An arginine on a β-strand, one of several positively charged side chains in the site, marks the surface at issue on this target, a RelE/StbE family mRNA interferase toxin of a type II toxin-antitoxin system from Cyanophyceae. The binder is a nanobody, numbered sequentially along its chain rather than by an antibody scheme. All structures and effects on binding here come from computational prediction, not measurement.

Target sequence: MSYEIGFKPSALKEIRKLDEFTRQGIISEIELLADNPRPDGCKKLKGESNLYRIRVLGNYRVVYEIQDRKLIVTVVKVGHRRDVYR

Starting nanobody: DVQLVESGGGLVQPGGSLRLSCAYSGSISSIDSMDWYRQAPGKERELVAGIGRSTTRYADSTNYADSVKGRFTISRDSAKNTVYLQMNSLKPEDTAVYYCNANVETPDGEYDYWGQGTQVTVSS

The two are predicted to dock like this:
Amino acid sequence: MSYEIGFKPSALKEIRKLDEFTRQGIISEIELLADNPRPDGCKKLKGESNLYRIRVLGNYRVVYEIQDRKLIVTVVKVGHRRDVYR
Amino acid sequence: DVQLVESGGGLVQPGGSLRLSCAYSGSISSIDSMDWYRQAPGKERELVAGIGRSTTRYADSTNYADSVKGRFTISRDSAKNTVYLQMNSLKPEDTAVYYCNANVETPDGEYDYWGQGTQVTVSS
């Protein structure tokens, strides 16, 4: 069962600021969420019932929302772990 | 409680090499990710390299600042609770205090810990 991957405009803006290697690596890991939106080690975030976070490229984080009924994953934030939770 | 101890800094000639170590200990059996930062006098602290477990790949992945790619290598030995920064082809511009930073995930959130730093000086 495969989920559709979408991005909020602000998340796309964050991704475009990254160098090409970092951007390609992060996108490749995001695409794996289509087949498994809750991989082992993902974290459900406090305060929002459907927001999750994965770790990519060591010190980067991807925050996303899962809509199981629609089979949609929406990337909400992408950034270095020091910046992403603001 | 997490403790970070850096070592391996010193004075080296341009073109030389150093290996920095960051040993961690405390009540946490492992660290989720580790970064090396550096700060030269009068400059902001900048990220040099990071290593951590990738959620979707189930393996460690690494990241480097453009200024050090191809010269520096970050690695870790989980059995020794130590992260290394191998620094080759050192330049005077690499002179800085190098800090390790550890990220620990708990049920309450992510926490960052800093070491005290180790001086690296590249000078003839």

Each round makes swaps in the running best, initially the starting nanobody, and is compared with it.

## Round 1

What happens with isoleucine in place of Thr55, glutamine in place of Asn103 and glutamate in place of Asp108?

The calculation strongly disfavors the set, and no reliable complex emerges. The binder's Thr55, in CDR2, rests against target Pro39, Gly41, Cys42 and Ile54 and pairs backbones with Arg55. In CDR3, Asn103 hydrogen-bonds to target Arg55 and Arg61, while Asp108 only grazes Lys46. Every replacement is larger, so crowding is plausible, but no single swap can be blamed.

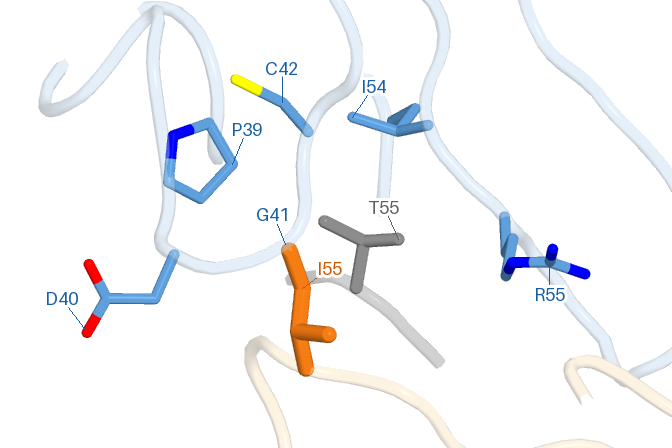
Isoleucine (new, orange) in place of Thr55 (old, gray), overlaid on the earlier pose near target Pro39, Cys42, Ile54 and Arg55 (blue). Dashes in these pictures mark polar contacts in a single prediction; a bond that most other predictions lack is treated as absent in the text.

## Round 2

How does the binder fare with arginine in place of Asp32, asparagine in place of Ser33 and aspartate in place of Glu105?

This combination is favored and becomes the running best. In CDR1, Arg32 still lies against target Arg55 but gives up the salt bridge, while Asn33 hydrogen-bonds to Arg55 and the Gly58 backbone, which serine merely brushed. The shorter Asp105 keeps salt bridges to target Arg53 and Arg55 but loses Lys43. Binder Tyr37, Thr106 and Asp108 gain bonds to target Arg81, Lys43 and Lys46, respectively, which may offset those losses.

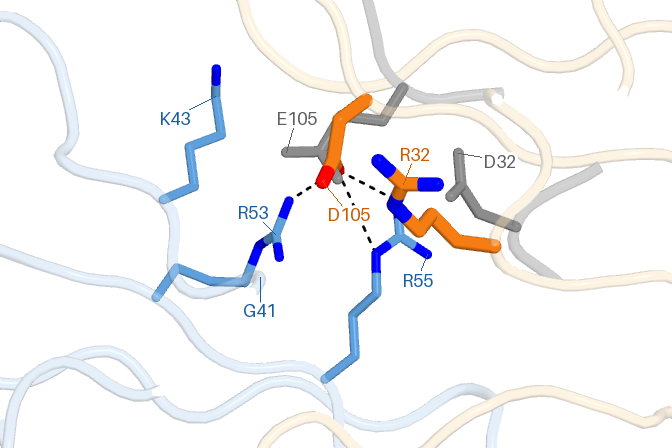
Aspartate in place of Glu105 and arginine in place of Asp32, with target Lys43, Arg53 and Arg55.

## Round 3

What follows from glutamate in place of Asn33, aspartate in place of Ser54 and serine in place of Thr55?

Predicted binding falls sharply, with no dependable placement. The binder's Ser54 hydrogen-bonds to target Glu29 and the Leu57 backbone, so aspartate there could meet a repelling charge. Serine at 55 removes a methyl group from a well-packed position, and glutamate may disrupt Asn33's bonds. Any of these could contribute.

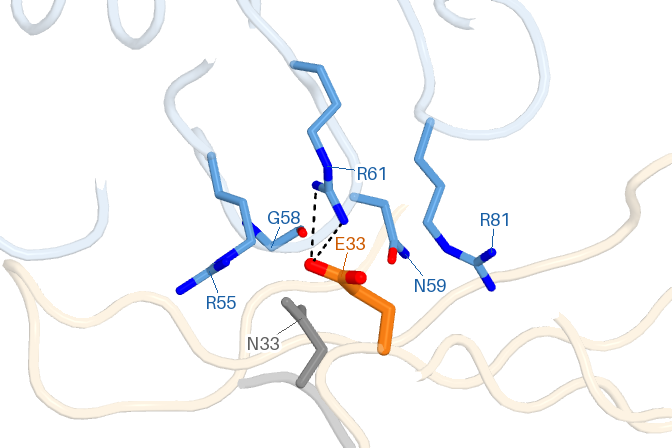
Glutamate in place of Asn33, near target Arg55, Gly58 and Asn59.

## Round 4

What does serine in place of Arg57 do?

It is strongly favored by the calculation and is carried forward. This CDR2 arginine formed a salt bridge with target Glu29, hydrogen-bonded to Ser28 and leaned on Leu32. Serine instead hydrogen-bonds to Glu29 through both backbone and side chain, while binder Ser54 trades its bond to Glu29 for packing. A small polar residue probably lets the loop sit better against this helix, even at the cost of a salt bridge.

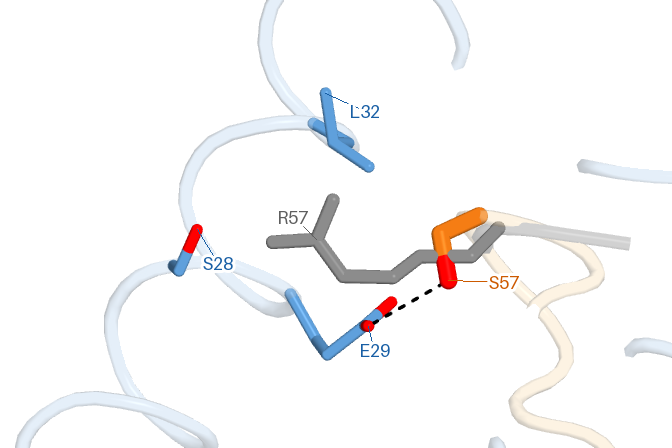
Serine in place of Arg57, with target Ser28, Glu29 and Leu32.

## Round 5

What is the effect of arginine in place of Asn103?

The calculation disfavors it heavily and cannot place the binder with confidence. The neutral asparagine hydrogen-bonds to target Arg55 and Arg61. Arginine cannot accept those bonds and brings a long, positive side chain among like charges, a likely source of both crowding and repulsion.

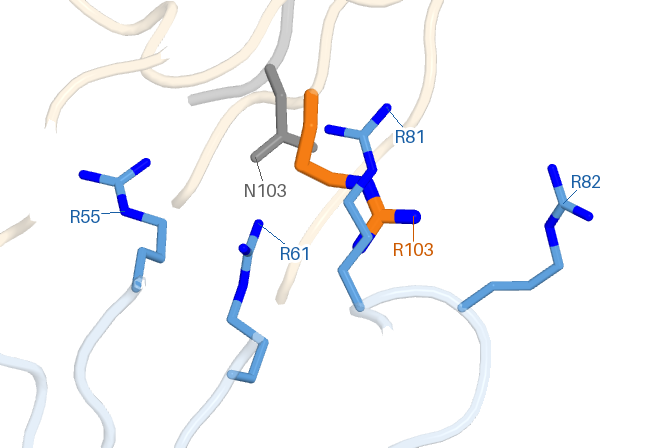
Arginine in place of Asn103, near target Arg55, Arg61 and Arg81.

## Round 6

What about aspartate in place of Arg32, serine in place of Asn33 and glutamate in place of Asp105?

The set is strongly disfavored, leaving no trustworthy complex. It undoes round 2 while keeping Ser57. Binder Arg32 lies against target Arg55, Asn33 now only against Gly58, and Asp105 pairs with Arg53 and Arg55. These contacts do not explain so large a drop, but the benefit of Ser57 appears to depend on its background.

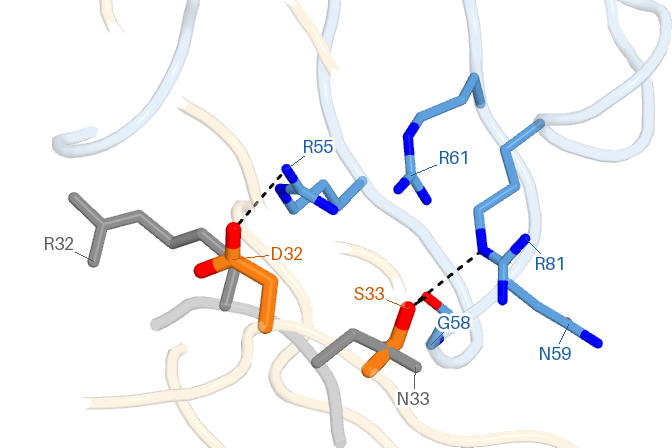
Serine in place of Asn33 and aspartate in place of Arg32, near target Arg55 and Gly58.

## Round 7

How does tyrosine in place of Glu110 compare?

It is disfavored by a wide margin, and the binder's position becomes uncertain. This CDR3 glutamate forms salt bridges with target Arg53 and Arg61 and hydrogen-bonds to Tyr85. An aromatic ring can stack on arginine, but it cannot balance the charge, which seems to matter here.

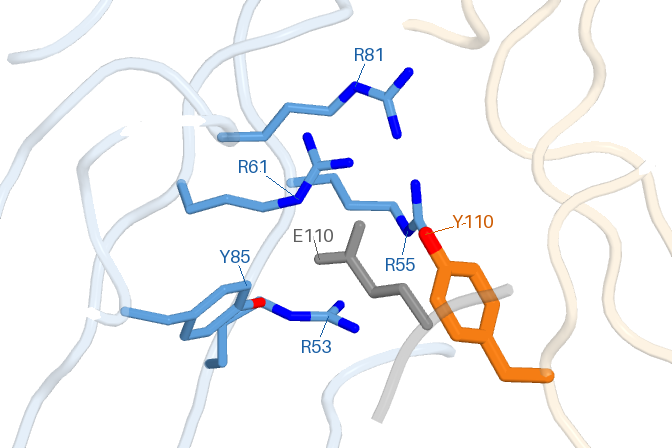
Tyrosine in place of Glu110, overlaid on the earlier pose near target Arg53, Arg61 and Tyr85.

## Round 8

What comes of methionine in place of Asn33?

The calculation counts this heavily against the design. Methionine keeps contact with target Gly58 and adds Asn59, while binder Ser54 no longer rests on Glu29. Those small shifts do not account for the drop, and touching more of the target is evidently no guarantee.

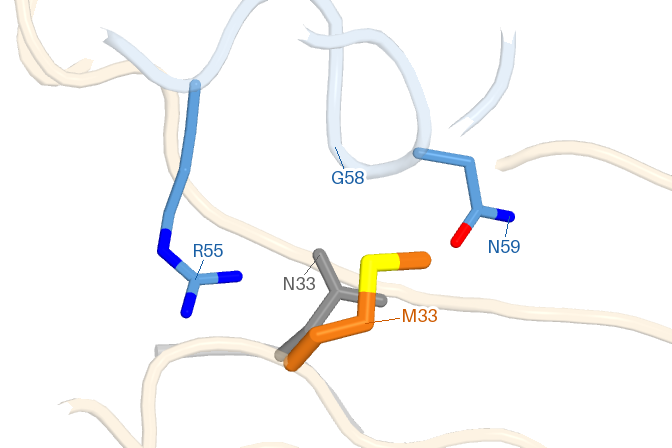
Methionine in place of Asn33, with target Gly58 and Asn59.

## Round 9

What happens with isoleucine in place of Ser54, glutamine in place of Asn103 and tryptophan in place of Asp108?

Together they are strongly disfavored, and no convincing arrangement is found. Isoleucine lacks the hydroxyl that Ser54 offers the target's Leu57 backbone, and tryptophan cannot keep Asp108's salt bridge to target Lys46. Glutamine retains an amide but may overreach target Arg55 and Arg61. Their separate effects are unknown.

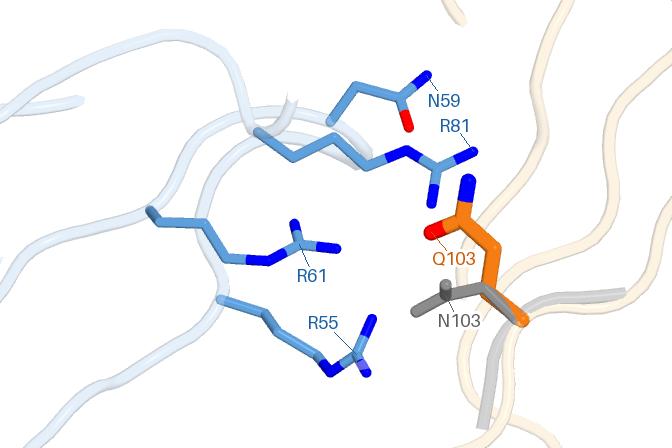
Glutamine in place of Asn103, overlaid on the earlier pose near target Arg55 and Arg61.

## Round 10

What results from leucine in place of Asn33, lysine in place of Tyr58 and methionine in place of Pro107?

The calculation favors the trio, making it the running best. The binder's Leu33 extends its packing from target Gly58 to Asn59 and Arg81. Lys58 hydrogen-bonds to the backbone of target Asp40, which tyrosine hardly reached. Met107 loses proline's backbone bond to target Lys43, while binder Glu110 gains a salt bridge to Arg55. Given methionine's result at 33, leucine's shape may matter more than its hydrophobicity, though the credit cannot be divided.

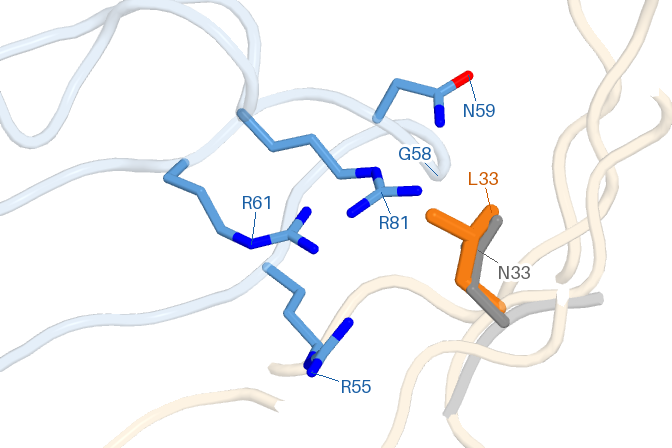
Leucine in place of Asn33, with target Gly58, Asn59 and Arg81.

## Round 11

What about isoleucine in place of Arg32, valine in place of Leu33 and arginine in place of Glu110?

A steep predicted loss follows, with no credible docking. Reversing the charge at 110 sets arginine against target Arg53, Arg55 and Arg61, a likely problem in light of round 7. Isoleucine may also alter packing on target Arg55, and valine may fall short of leucine's partners.

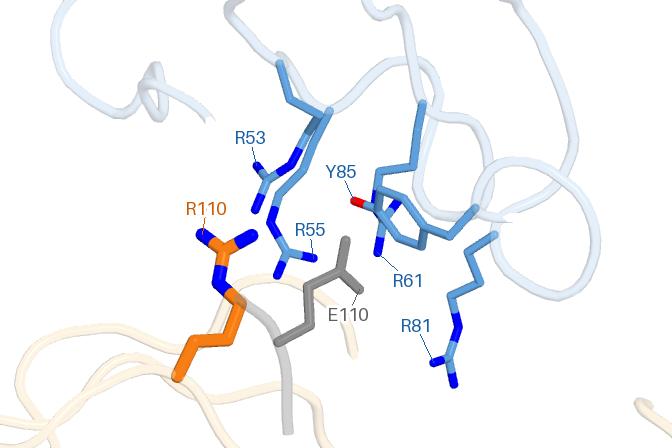
Arginine in place of Glu110, overlaid on the earlier pose near target Arg53, Arg55 and Arg61.

## Round 12

How do asparagine in place of Leu33, glycine in place of Ser54 and glutamate in place of Tyr111 fare?

They are strongly disfavored. Asn33 retains only target Gly58, Gly54 makes no lasting contact, and position 111 has none before or after. The binder's Thr55 also loses its backbone pairing with target Arg55 and its packing on Gly41 and Cys42. Glycine's flexibility may loosen CDR2, though it is not tested alone.

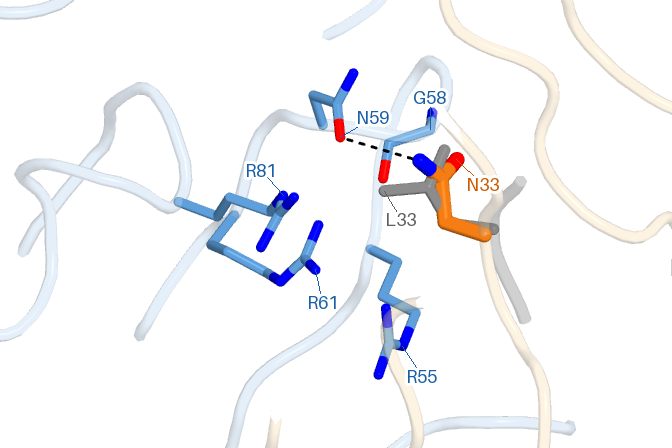
Asparagine in place of Leu33, near target Gly58, Asn59 and Arg81.

## Round 13

What does tryptophan in place of Val104 do?

The calculation disfavors it strongly and settles on no reliable complex. Valine only skims target Arg55, so lost contacts explain little. The large ring may disturb CDR3 between Asn103 and Asp105, both of which bond to that arginine.

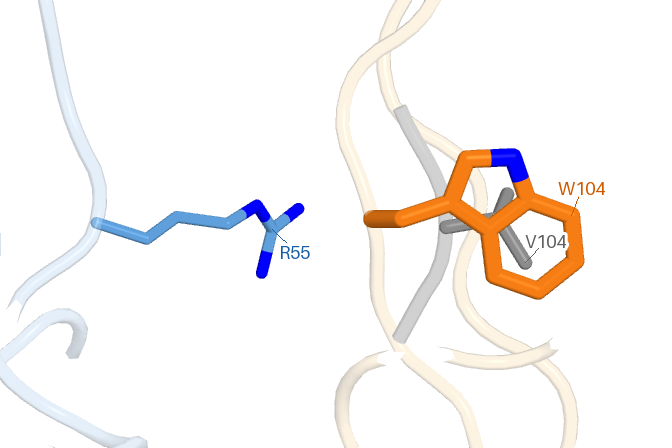
Tryptophan in place of Val104, overlaid on the earlier pose beside target Arg55.

## Round 14

What follows from arginine in place of Lys58, tyrosine in place of Asn101 and glutamate in place of Asp108?

This set is disfavored by a large margin. Tyr101 keeps the hydrogen bond to target Arg81 and adds packing, and Glu108 still pairs with target Lys46. However, the binder's Arg58 loses the bond to target Asp40, and its Leu33, Asp35 and Asn63 all lose touch with target Asn59. Those losses probably outweigh the gains.

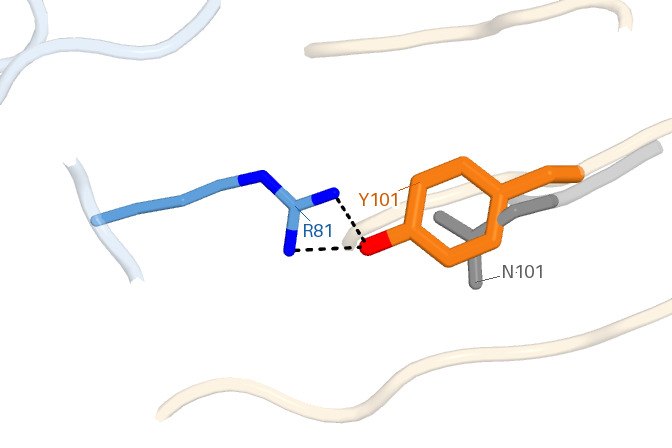
Tyrosine in place of Asn101, with target Arg81.

## Round 15

What is the effect of tyrosine in place of Ser54?

It is heavily disfavored, and the calculation leaves the binder's placement in doubt. Serine fits against target Glu29 while bonding to the Leu57 backbone. Tyrosine also has a hydroxyl, but carries it on a ring that is probably too large for this gap.

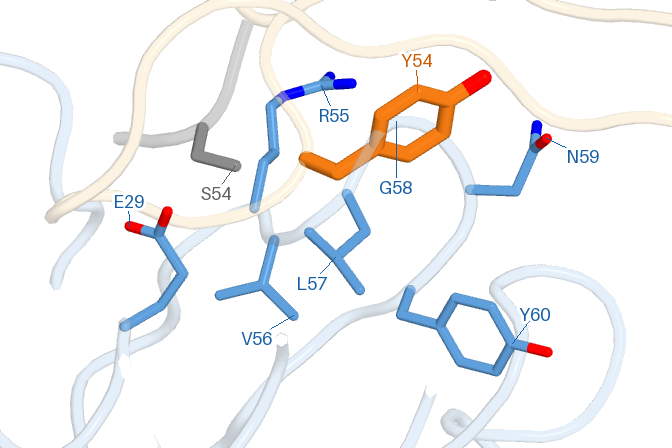
Tyrosine in place of Ser54, overlaid on the earlier pose near target Glu29 and Leu57.

## Round 16

What comes of asparagine in place of Ser57, glutamate in place of Asp105 and proline in place of Met107?

The calculation comes down firmly against them, by a wide margin. Glu105 and Pro107 both regain bonds to target Lys43, but Asn57 scarcely reaches Glu29. The binder's Thr56 loses its hold on the Glu29 backbone and target Leu33, and Lys58 releases target Asp40. The CDR2 contacts appear to be worth more than those regained.

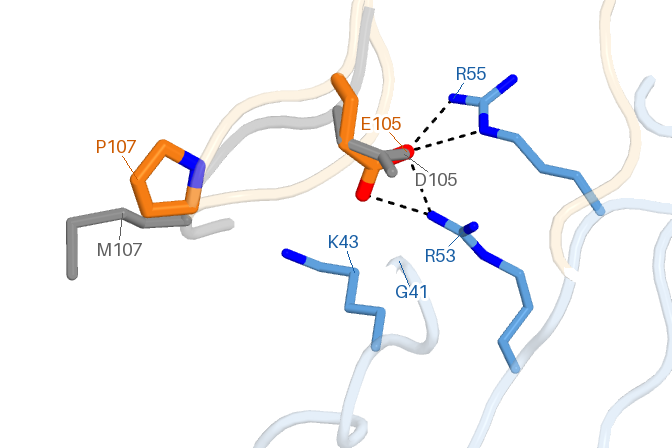
Glutamate in place of Asp105 and proline in place of Met107, with target Lys43, Arg53 and Arg55.

## Round 17

How does the binder fare with aspartate in place of Ser57, arginine in place of Asn103 and methionine in place of Glu110?

The swaps are strongly disfavored and yield no dependable structure of the complex. Each looks electrostatically costly: Asp57 would face target Glu29, Arg103 would sit among target arginines, as in round 5, and methionine cannot keep Glu110's salt bridges.

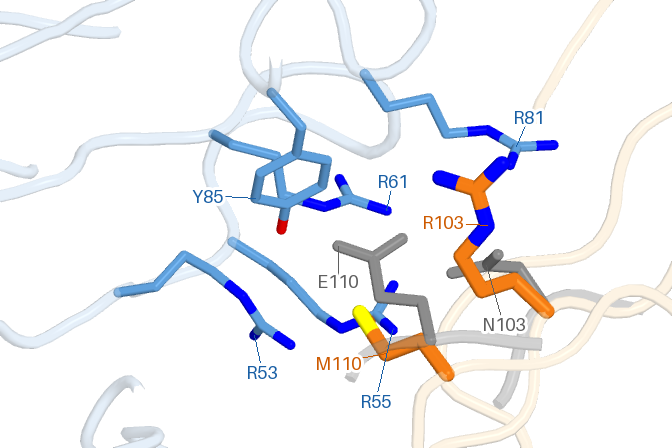
Methionine in place of Glu110 and arginine in place of Asn103, overlaid on the earlier pose near target Arg53, Arg55 and Arg61.

## Round 18

What happens with glutamate in place of Asp112?

The calculation disfavors it, plainly though not drastically. The salt bridge from this CDR3 position to target Arg81 survives, but binder Asn101 loses its bond to that arginine, and binder Leu33 and Asp35 lose target Asn59. The extra methylene may nudge the surrounding network out of alignment.

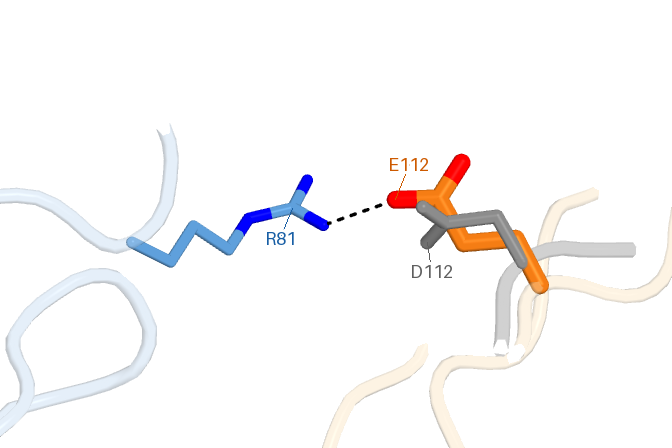
Glutamate in place of Asp112, with target Arg81.

## The resulting design

The best design overall comes from round 10 and is predicted to bind far better than the start, with a confidently modelled interface. It carries Arg32, Leu33, Ser57, Lys58, Asp105 and Met107.

Final sequence: DVQLVESGGGLVQPGGSLRLSCAYSGSISSIRLMDWYRQAPGKERELVAGIGRSTTSKADSTNYADSVKGRFTISRDSAKNTVYLQMNSLKPEDTAVYYCNANVDTMDGEYDYWGQGTQVTVSS

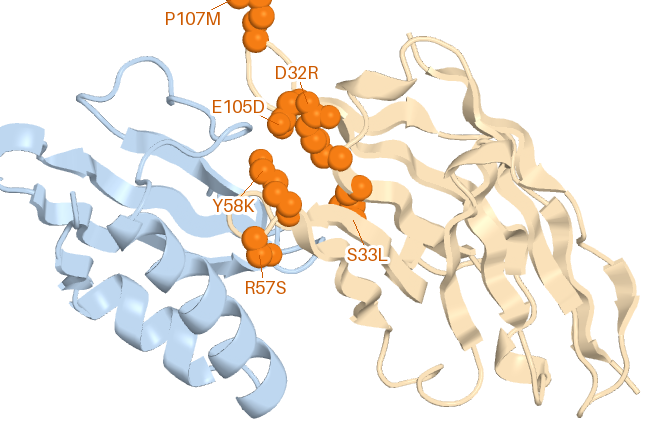
The final complex, with the target pale blue, the binder pale orange and side chains that differ from the start as orange spheres.

## What this target wants

The predictions favor acidic and neutral polar side chains facing the target's basic patch. The binder's Glu110 and Asp105 pair with the arginines around target Arg55, Asn103 hydrogen-bonds among them, and Asp108 meets Lys46. Binder Asp35, Tyr37, Asn101 and Asp112 hold target Arg81, with aspartate preferred to glutamate at 112.

In CDR2 they favor small hydroxyl-bearing residues: Ser54, Thr56 and Ser57 around target Glu29, and Thr55 pairing backbones with target Arg55. The binder's Leu33, against the target's Gly58 loop, and Lys58, at Asp40, also belong to the favored design, though neither is tested alone.

The predictions argue against arginine at binder position 103, loss of the negative charge at 110, bulky rings at 54 or 104, methionine at 33, and swaps that add a local contact while loosening the hold on target Glu29 or Asn59.